The target is the glycine cleavage system H protein from Actinomycetes: MSVPRHLRYTWDHEWLVVHEGNATVGITAFAAQALGDVVNLRLPEVGTWVEAGESCGEIESLTAVSGLYAPASGRVLEVNTALADDPGAVKAAPYTGGWLFRLRVENIAGALSADAYAAHCAHTQGDRR

The starting design was a 63-residue minibinder: MTKEEKEKEMKKLIKEFADIYEPGDDDEKMTVAHARVIDFAVEHPEEQKDLFKRLNKELAKLQ

Predicted structure:
């Protein structure tokens, strides 16, 4: 599964694009495929502080509910309001229209390169815990 | 921003993203192009659905 090289990643299968101190956050195609058809989202509230590694929302699919974890500490600037009417975009286009929220970054926890994240995915598939 | 100005900017953003996407040889340019597409979607939420639909259509041509 393709892992865009320009993005930064987390161990929790989230991606970030960071530009001028702002991070846009989503889940990877790997995570989206594992979740299946996304039907609902609880995104963090604009203006609130999120702490790296802590739960800040949820993603609900037909078969599972998964936590959304802040990949960085910072204040939430925007959320993707289009997902309320089209949550399937998370799976259909996880790196583009499926973006989740944006924050003003204070601290990024444990960001992985695309190569390191791809290695993480390969070990996860071979060693399902 | 007028409707004509938004259309011109969308075409530019889509082209810049798509032109560098497939080779993937300039991560900094790709980061900037990606962030700018999201910036536009945030600033113009009424255009977001059309923007990403058109972007994904262009990216599909690169397969």
């Amino acid at each position: 599964m393709s892992v865009p090289r320009h993005l930064r990643y987390t161990w929790d299968h989230e991606w970030l694009v960071v530009h001028e101190g702002n991070a846009t956050v989503g889940i990877t195609a790997f995570a989206a495929q594992a979740l299946g058809d996304v039907v609902n989202l609880r995104l963090p509230e604009v203006g609130t502080w999120v702490e790296a590694g802590e739960s800040c929302g949820e993603i609900e699919s037909l078969t599972a509910v998964s936590g959304l974890y802040a990949p960085a500490s910072g204040r939430v600037l925007e959320v993707n309001t289009a997902l309320a009417d089209d949550p399937g975009a998370v799976k259909a286009a996880p790196y583009t229209g499926g973006w989740l929220f944006r924050l003003r970054v204070e601290n990024i926890a444990g960001a992985l390169s695309a190569d390191a994240y791809a290695a993480h995915c390969a070990h996860t598939q071979g060693d399902r815990r | 921003m007028t409707k004509e100005e938004k259309e011109k900017e969308m075409k530019k953003l889509i082209k810049e993203f798509a032109d560098i996407y497939e080779p993937g040889d300039d991560d900094e340019k790709m980061t900037v192009a990606h962030a700018r597409v999201i910036d536009f979607a945030v600033e113009h939420p009424e255009e977001q659905k059309d923007l990403f639909k058109r972007l994904n259509k262009e990216l599909a041509k690169l397969q």

All structures and binding changes described here came from computer evaluation of predicted interfaces, not from measurement.

The binder's second helix lay across target strand residues W15, V17, H19, T24, E78 and R102, reaching loop residues R5 and H6 at one end. Its third helix met the target loop containing T96, G97 and W99. Each step below made substitutions in the template, meaning the best binder so far.

Step 1 made F17R/D27F. Binder F17 grazed target T96, while D27 lay against target H6 and formed a salt bridge with R5. Predicted affinity was far lower, and the template stayed. The variant could not be placed reliably, so loss of the charge pair is only one possible cause.

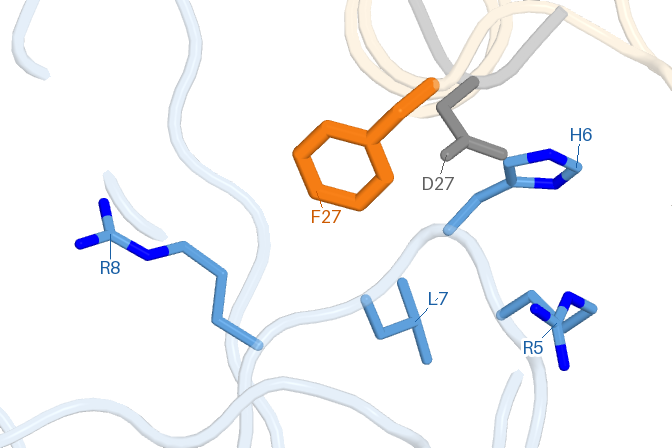
D27F beside target R5, H6, L7 and R8, with the old side chain gray, the new one orange and target residues blue. The close-ups each come from a single predicted structure, whose polar contacts are dashed; some don't hold up in repeat predictions, and the text doesn't count them.

Step 2 tried I38D/V42M. Binder I38 rested on target T24, W99 and R102, and V42 on target E78 and W99. The modelled interaction got much weaker, and both were discarded. No dependable complex emerged, but burying a carboxylate beside tryptophan would probably be costly.

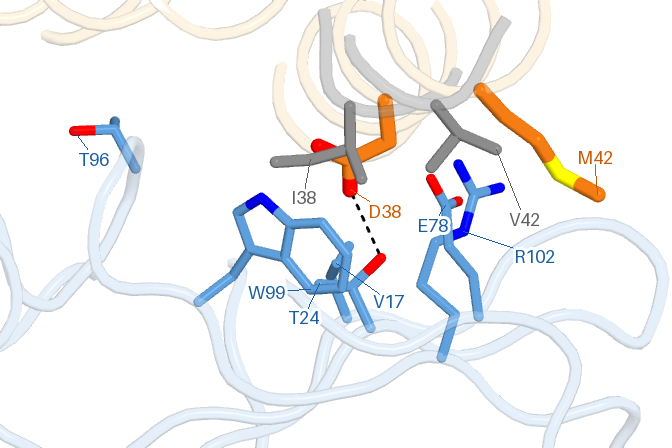
I38D/V42M near target T24, E78, W99 and R102.

In step 3, T31R/V42D changed that valine again, along with a threonine that touched target V17 and hydrogen-bonded to the backbone of target H6. The pair underperformed badly in silico and was dropped. Its binding geometry was uncertain, though both charges may have been ill suited to partly nonpolar surroundings.

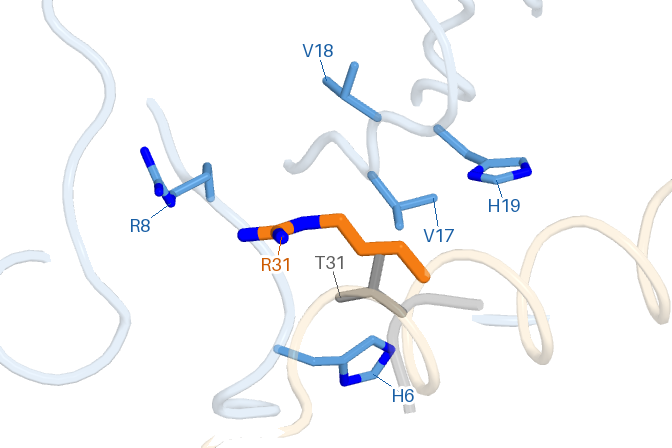
T31R near target H6, V17 and H19.

Step 4, T31I/N56D, replaced the same threonine and an asparagine hydrogen-bonded to target T96. Predicted affinity was higher, and this became the template. Binder I31 gave up the backbone hydrogen bond but sat against target H6 and V17, while D56 kept the bond to target T96. Better nonpolar packing is a plausible reason, although neither substitution was tested alone.

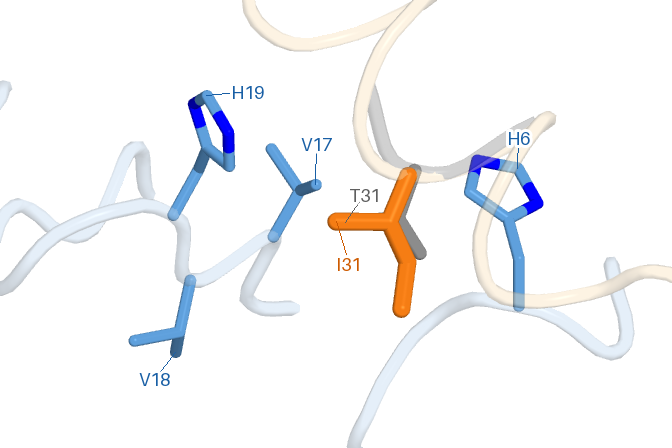
T31I near target H6, V17 and H19.

Step 5 introduced D27H/I31V/V42N. In the template, D27 touched target H6, I31 touched target H6 and V17, and V42 met target E78 and W99. The set was expected to reduce affinity and was not kept. All those partners remained, and binder H27 also reached target R5. Perhaps the smaller valine and polar asparagine packed less well, or the negative charge near R5 was missed.

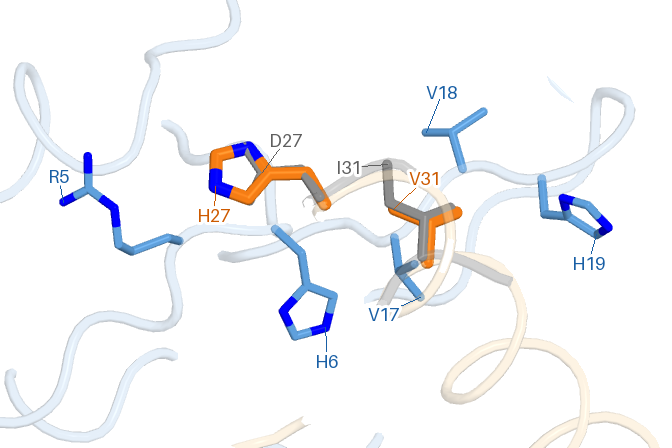
I31V and D27H with target R5, H6 and V17.

Step 6 made E28D/K53R/Q63N at positions with no lasting hold on the target. Predicted affinity was about the same, so the template stood. The replacements also stayed clear of the target, as might be expected of conservative changes outside the interface.

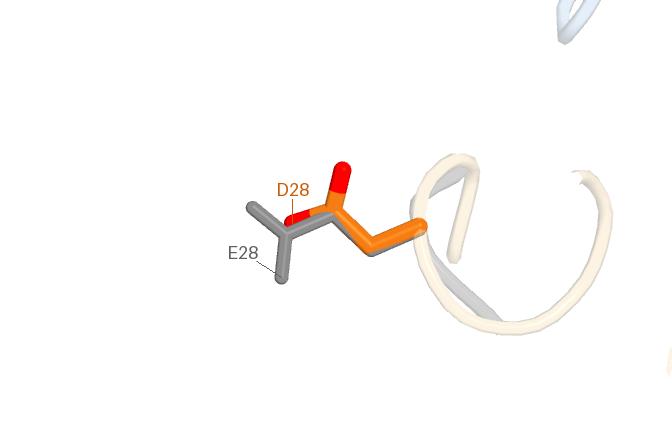
E28D, with no target residue near enough to draw.

Step 7 tested Y21M/H34Q/F52L. Binder Y21 brushed target S2, and F52 covered target T96, G97 and W99. Binder H34 nestled among target H6, W15 and V17, hydrogen-bonding to H6 and the backbone of Y95. The combination was predicted to be very harmful and was rejected. No trustworthy arrangement was found; removing two well-packed rings may have left too little to seat the binder.

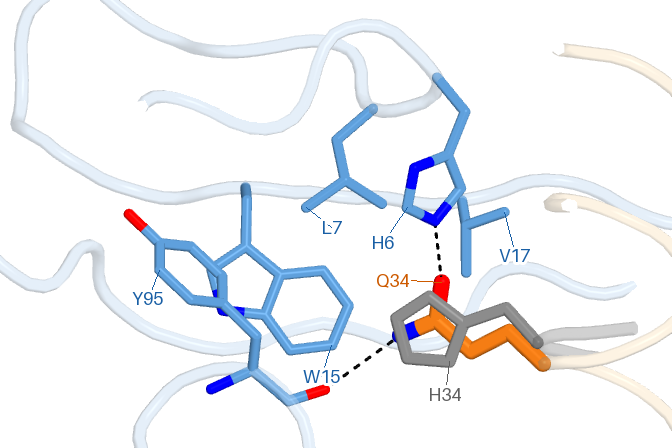
H34Q among target H6, W15, V17 and Y95.

Step 8 brought G24N/D39A/V42L. Binder G24 skimmed target R5, D39 formed a salt bridge with target R102, and V42 lay on target E78 and W99. The modelled interaction became far weaker, leaving the template unchanged. Binder N24 and A39 made no stable contact, L42 touched target W99 and R102, and binder Q48 lost its hydrogen bond to W99. The missing salt bridge and shifted packing could both have contributed.

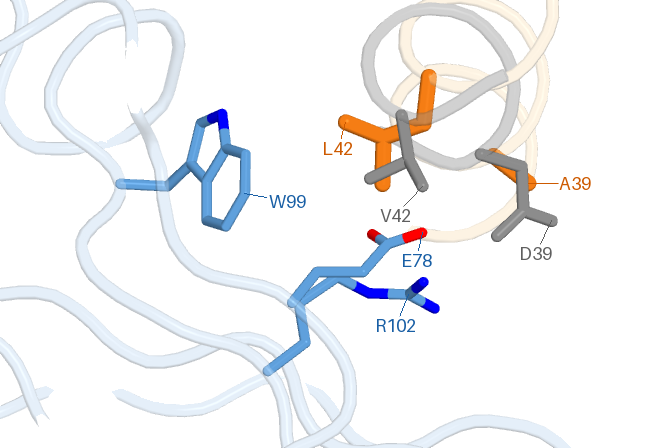
V42L and D39A with target E78, W99 and R102.

In step 9 the substitutions were K8A/M30L/Q48S. Binder K8 had no regular partner, M30 leaned on target H6, and Q48 hydrogen-bonded to target N80 and W99. The set was predicted to be harmless but no better, and was not adopted. Binder L30 still met H6, S48 just reached target A82, and binder A35 gained a backbone hydrogen bond to target R102. The glutamine's bonds were apparently dispensable or compensated.

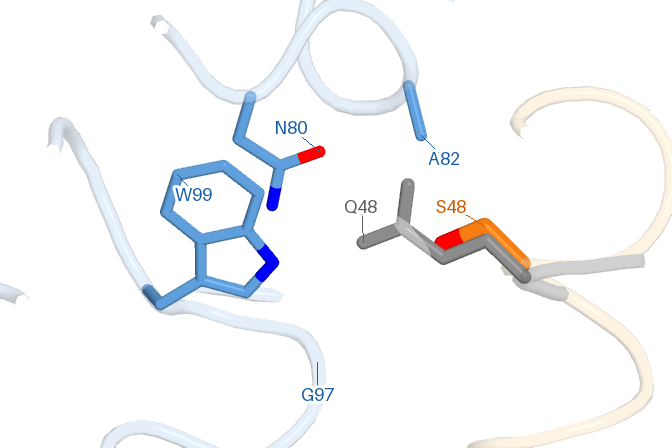
Q48S near target N80, A82 and W99.

Step 10, M30T/I38H/Q48N, revisited that methionine and glutamine, plus the isoleucine on target T24, W99 and R102. The variant underperformed by a wide margin in silico and was set aside. Binder T30 retained target H6, N48 bonded only to target W99, and H38 traded target R102 for T96. Binder Y21 and V42 picked up target H6 and R102, respectively, but binder H34 lost its packing against target W15 and V17. A polar ring at position 38 may have disturbed H34, one helical turn away.

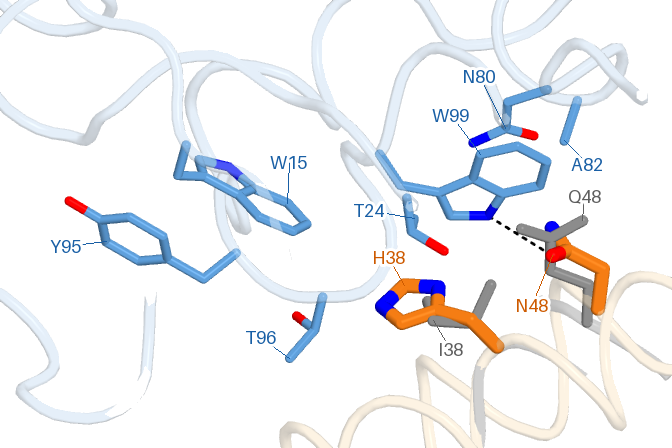
I38H and Q48N with target W15, T24, N80, T96 and W99.

Step 11 made K12R/I20T/Q48S. Of the old residues, only Q48 consistently engaged the target, through N80 and W99. The modelled interaction got stronger, and all three were carried forward. Binder R12 and T20 stayed off the interface, S48 grazed target A82, and the bond from binder A35 to target R102 appeared again. Since step 9 shared those contact changes without a net gain, they do not fully explain this one.

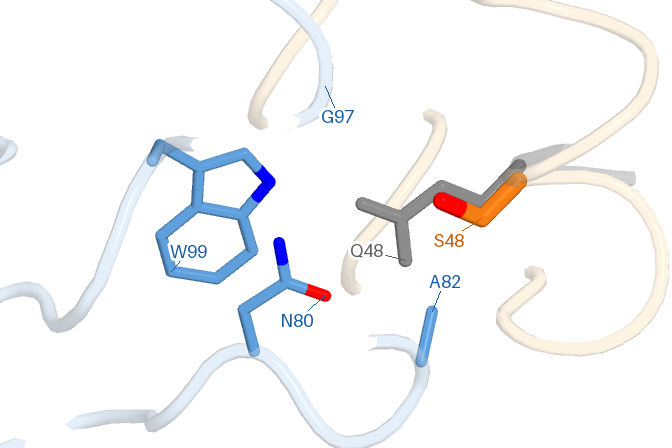
Q48S alongside target N80, A82, G97 and W99.

Step 12 tried F17E/L59M, replacing two residues in only glancing contact with target T96. The pair was expected to reduce affinity sharply and was abandoned. The complex could not be modelled with confidence. As in step 1, a charge replaced F17, hinting that this ring might support the binder's own fold.

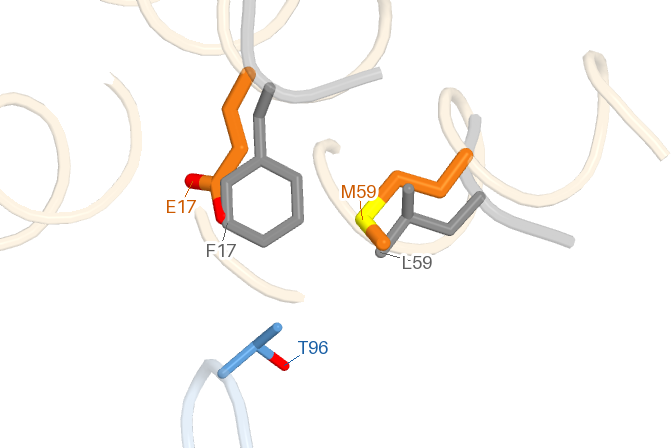
F17E/L59M with target T96.

Step 13 combined I31V/H34Y/D39Q. Binder I31 now touched target H6, V17 and H19, H34 bridged target H6 and Y95, and D39 paired with target R102. Predicted affinity fell steeply, and the template was retained. With no reliable structure, one can only suggest that tyrosine crowded the histidine's niche while glutamine removed a useful charge.

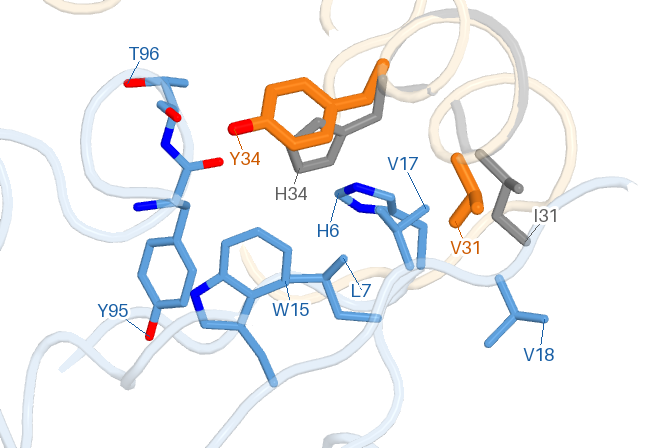
H34Y and I31V laid onto the earlier design's pose, near target H6, W15, V17 and Y95.

Step 14 applied F17E/I31K/D39F to the phenylalanine near target T96, the isoleucine over target V17 and the aspartate paired with target R102. These were predicted to be severely harmful together, and none was kept. The binder's placement was unresolved. Charging two hydrophobic positions and removing a salt bridge offered several possible causes.

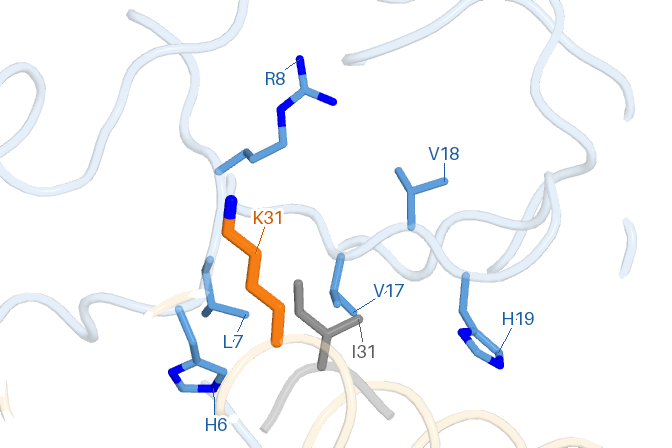
I31K near target H6, R8, V17 and H19.

Step 15 made M10K/P23A/Q63N, replacing residues that had no persistent target contact. The variant outperformed the template in silico and took its place. The new residues found no target partners either, so contacts do not explain the gain. An effect on the first helix, which holds positions 10 and 23, is conceivable.

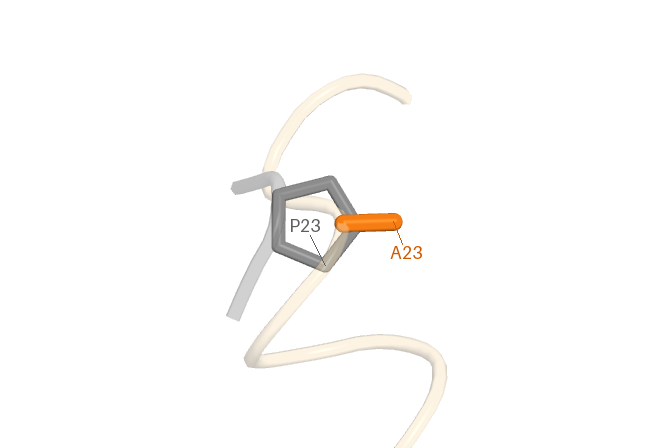
P23A, with no target residue within drawing range.

Step 16 tested the reversions K10M/A23P/I31T. Binder K10 and A23 were off the interface, while I31 rested on target H6 and V17. The modelled interaction got much weaker, and the template stayed. Binder T31 kept only V17, and although binder V32 gained target H19, the template's salt bridge from D27 to target R5 was lost. This fits a preference for isoleucine at position 31, though the other reversions may share responsibility.

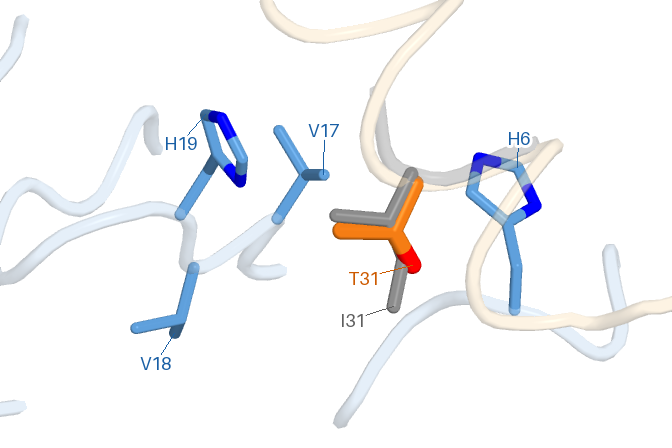
I31T near target H6, V17 and H19.

The best design came from step 15 and carried M10K/K12R/I20T/P23A/T31I/Q48S/N56D/Q63N. Its interface was confidently modelled, and its predicted affinity was far higher than at the start.

Its sequence was: MTKEEKEKEKKRLIKEFADTYEAGDDDEKMIVAHARVIDFAVEHPEESKDLFKRLDKELAKLN

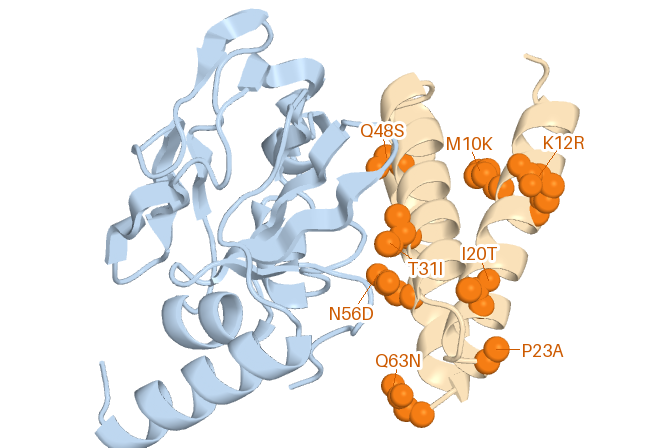
The whole final complex, with the target pale blue, the binder pale orange and side chains that differ from the start as orange spheres.

For this target, the predictions favor a second helix with aliphatic side chains at I31, I38 and V42, covering the target surface from H6 and V17 to T24 and W99. They favor histidine at binder position 34, where it both packs and hydrogen-bonds, and acids at 27 and 39, facing target R5 and R102. On the third helix, the best design used aromatic F52, aliphatic L55 and hydrogen-bonding D56 to hold the target loop around T96. Binder position 48 accepted a small serine, and position 30 tolerated leucine.

Because substitutions always came in groups, these preferences are inferences. The predictions argue against charges at binder positions 17 and 31, polar residues at 38 and 42, replacing H34, and removing the acid at 27 or 39.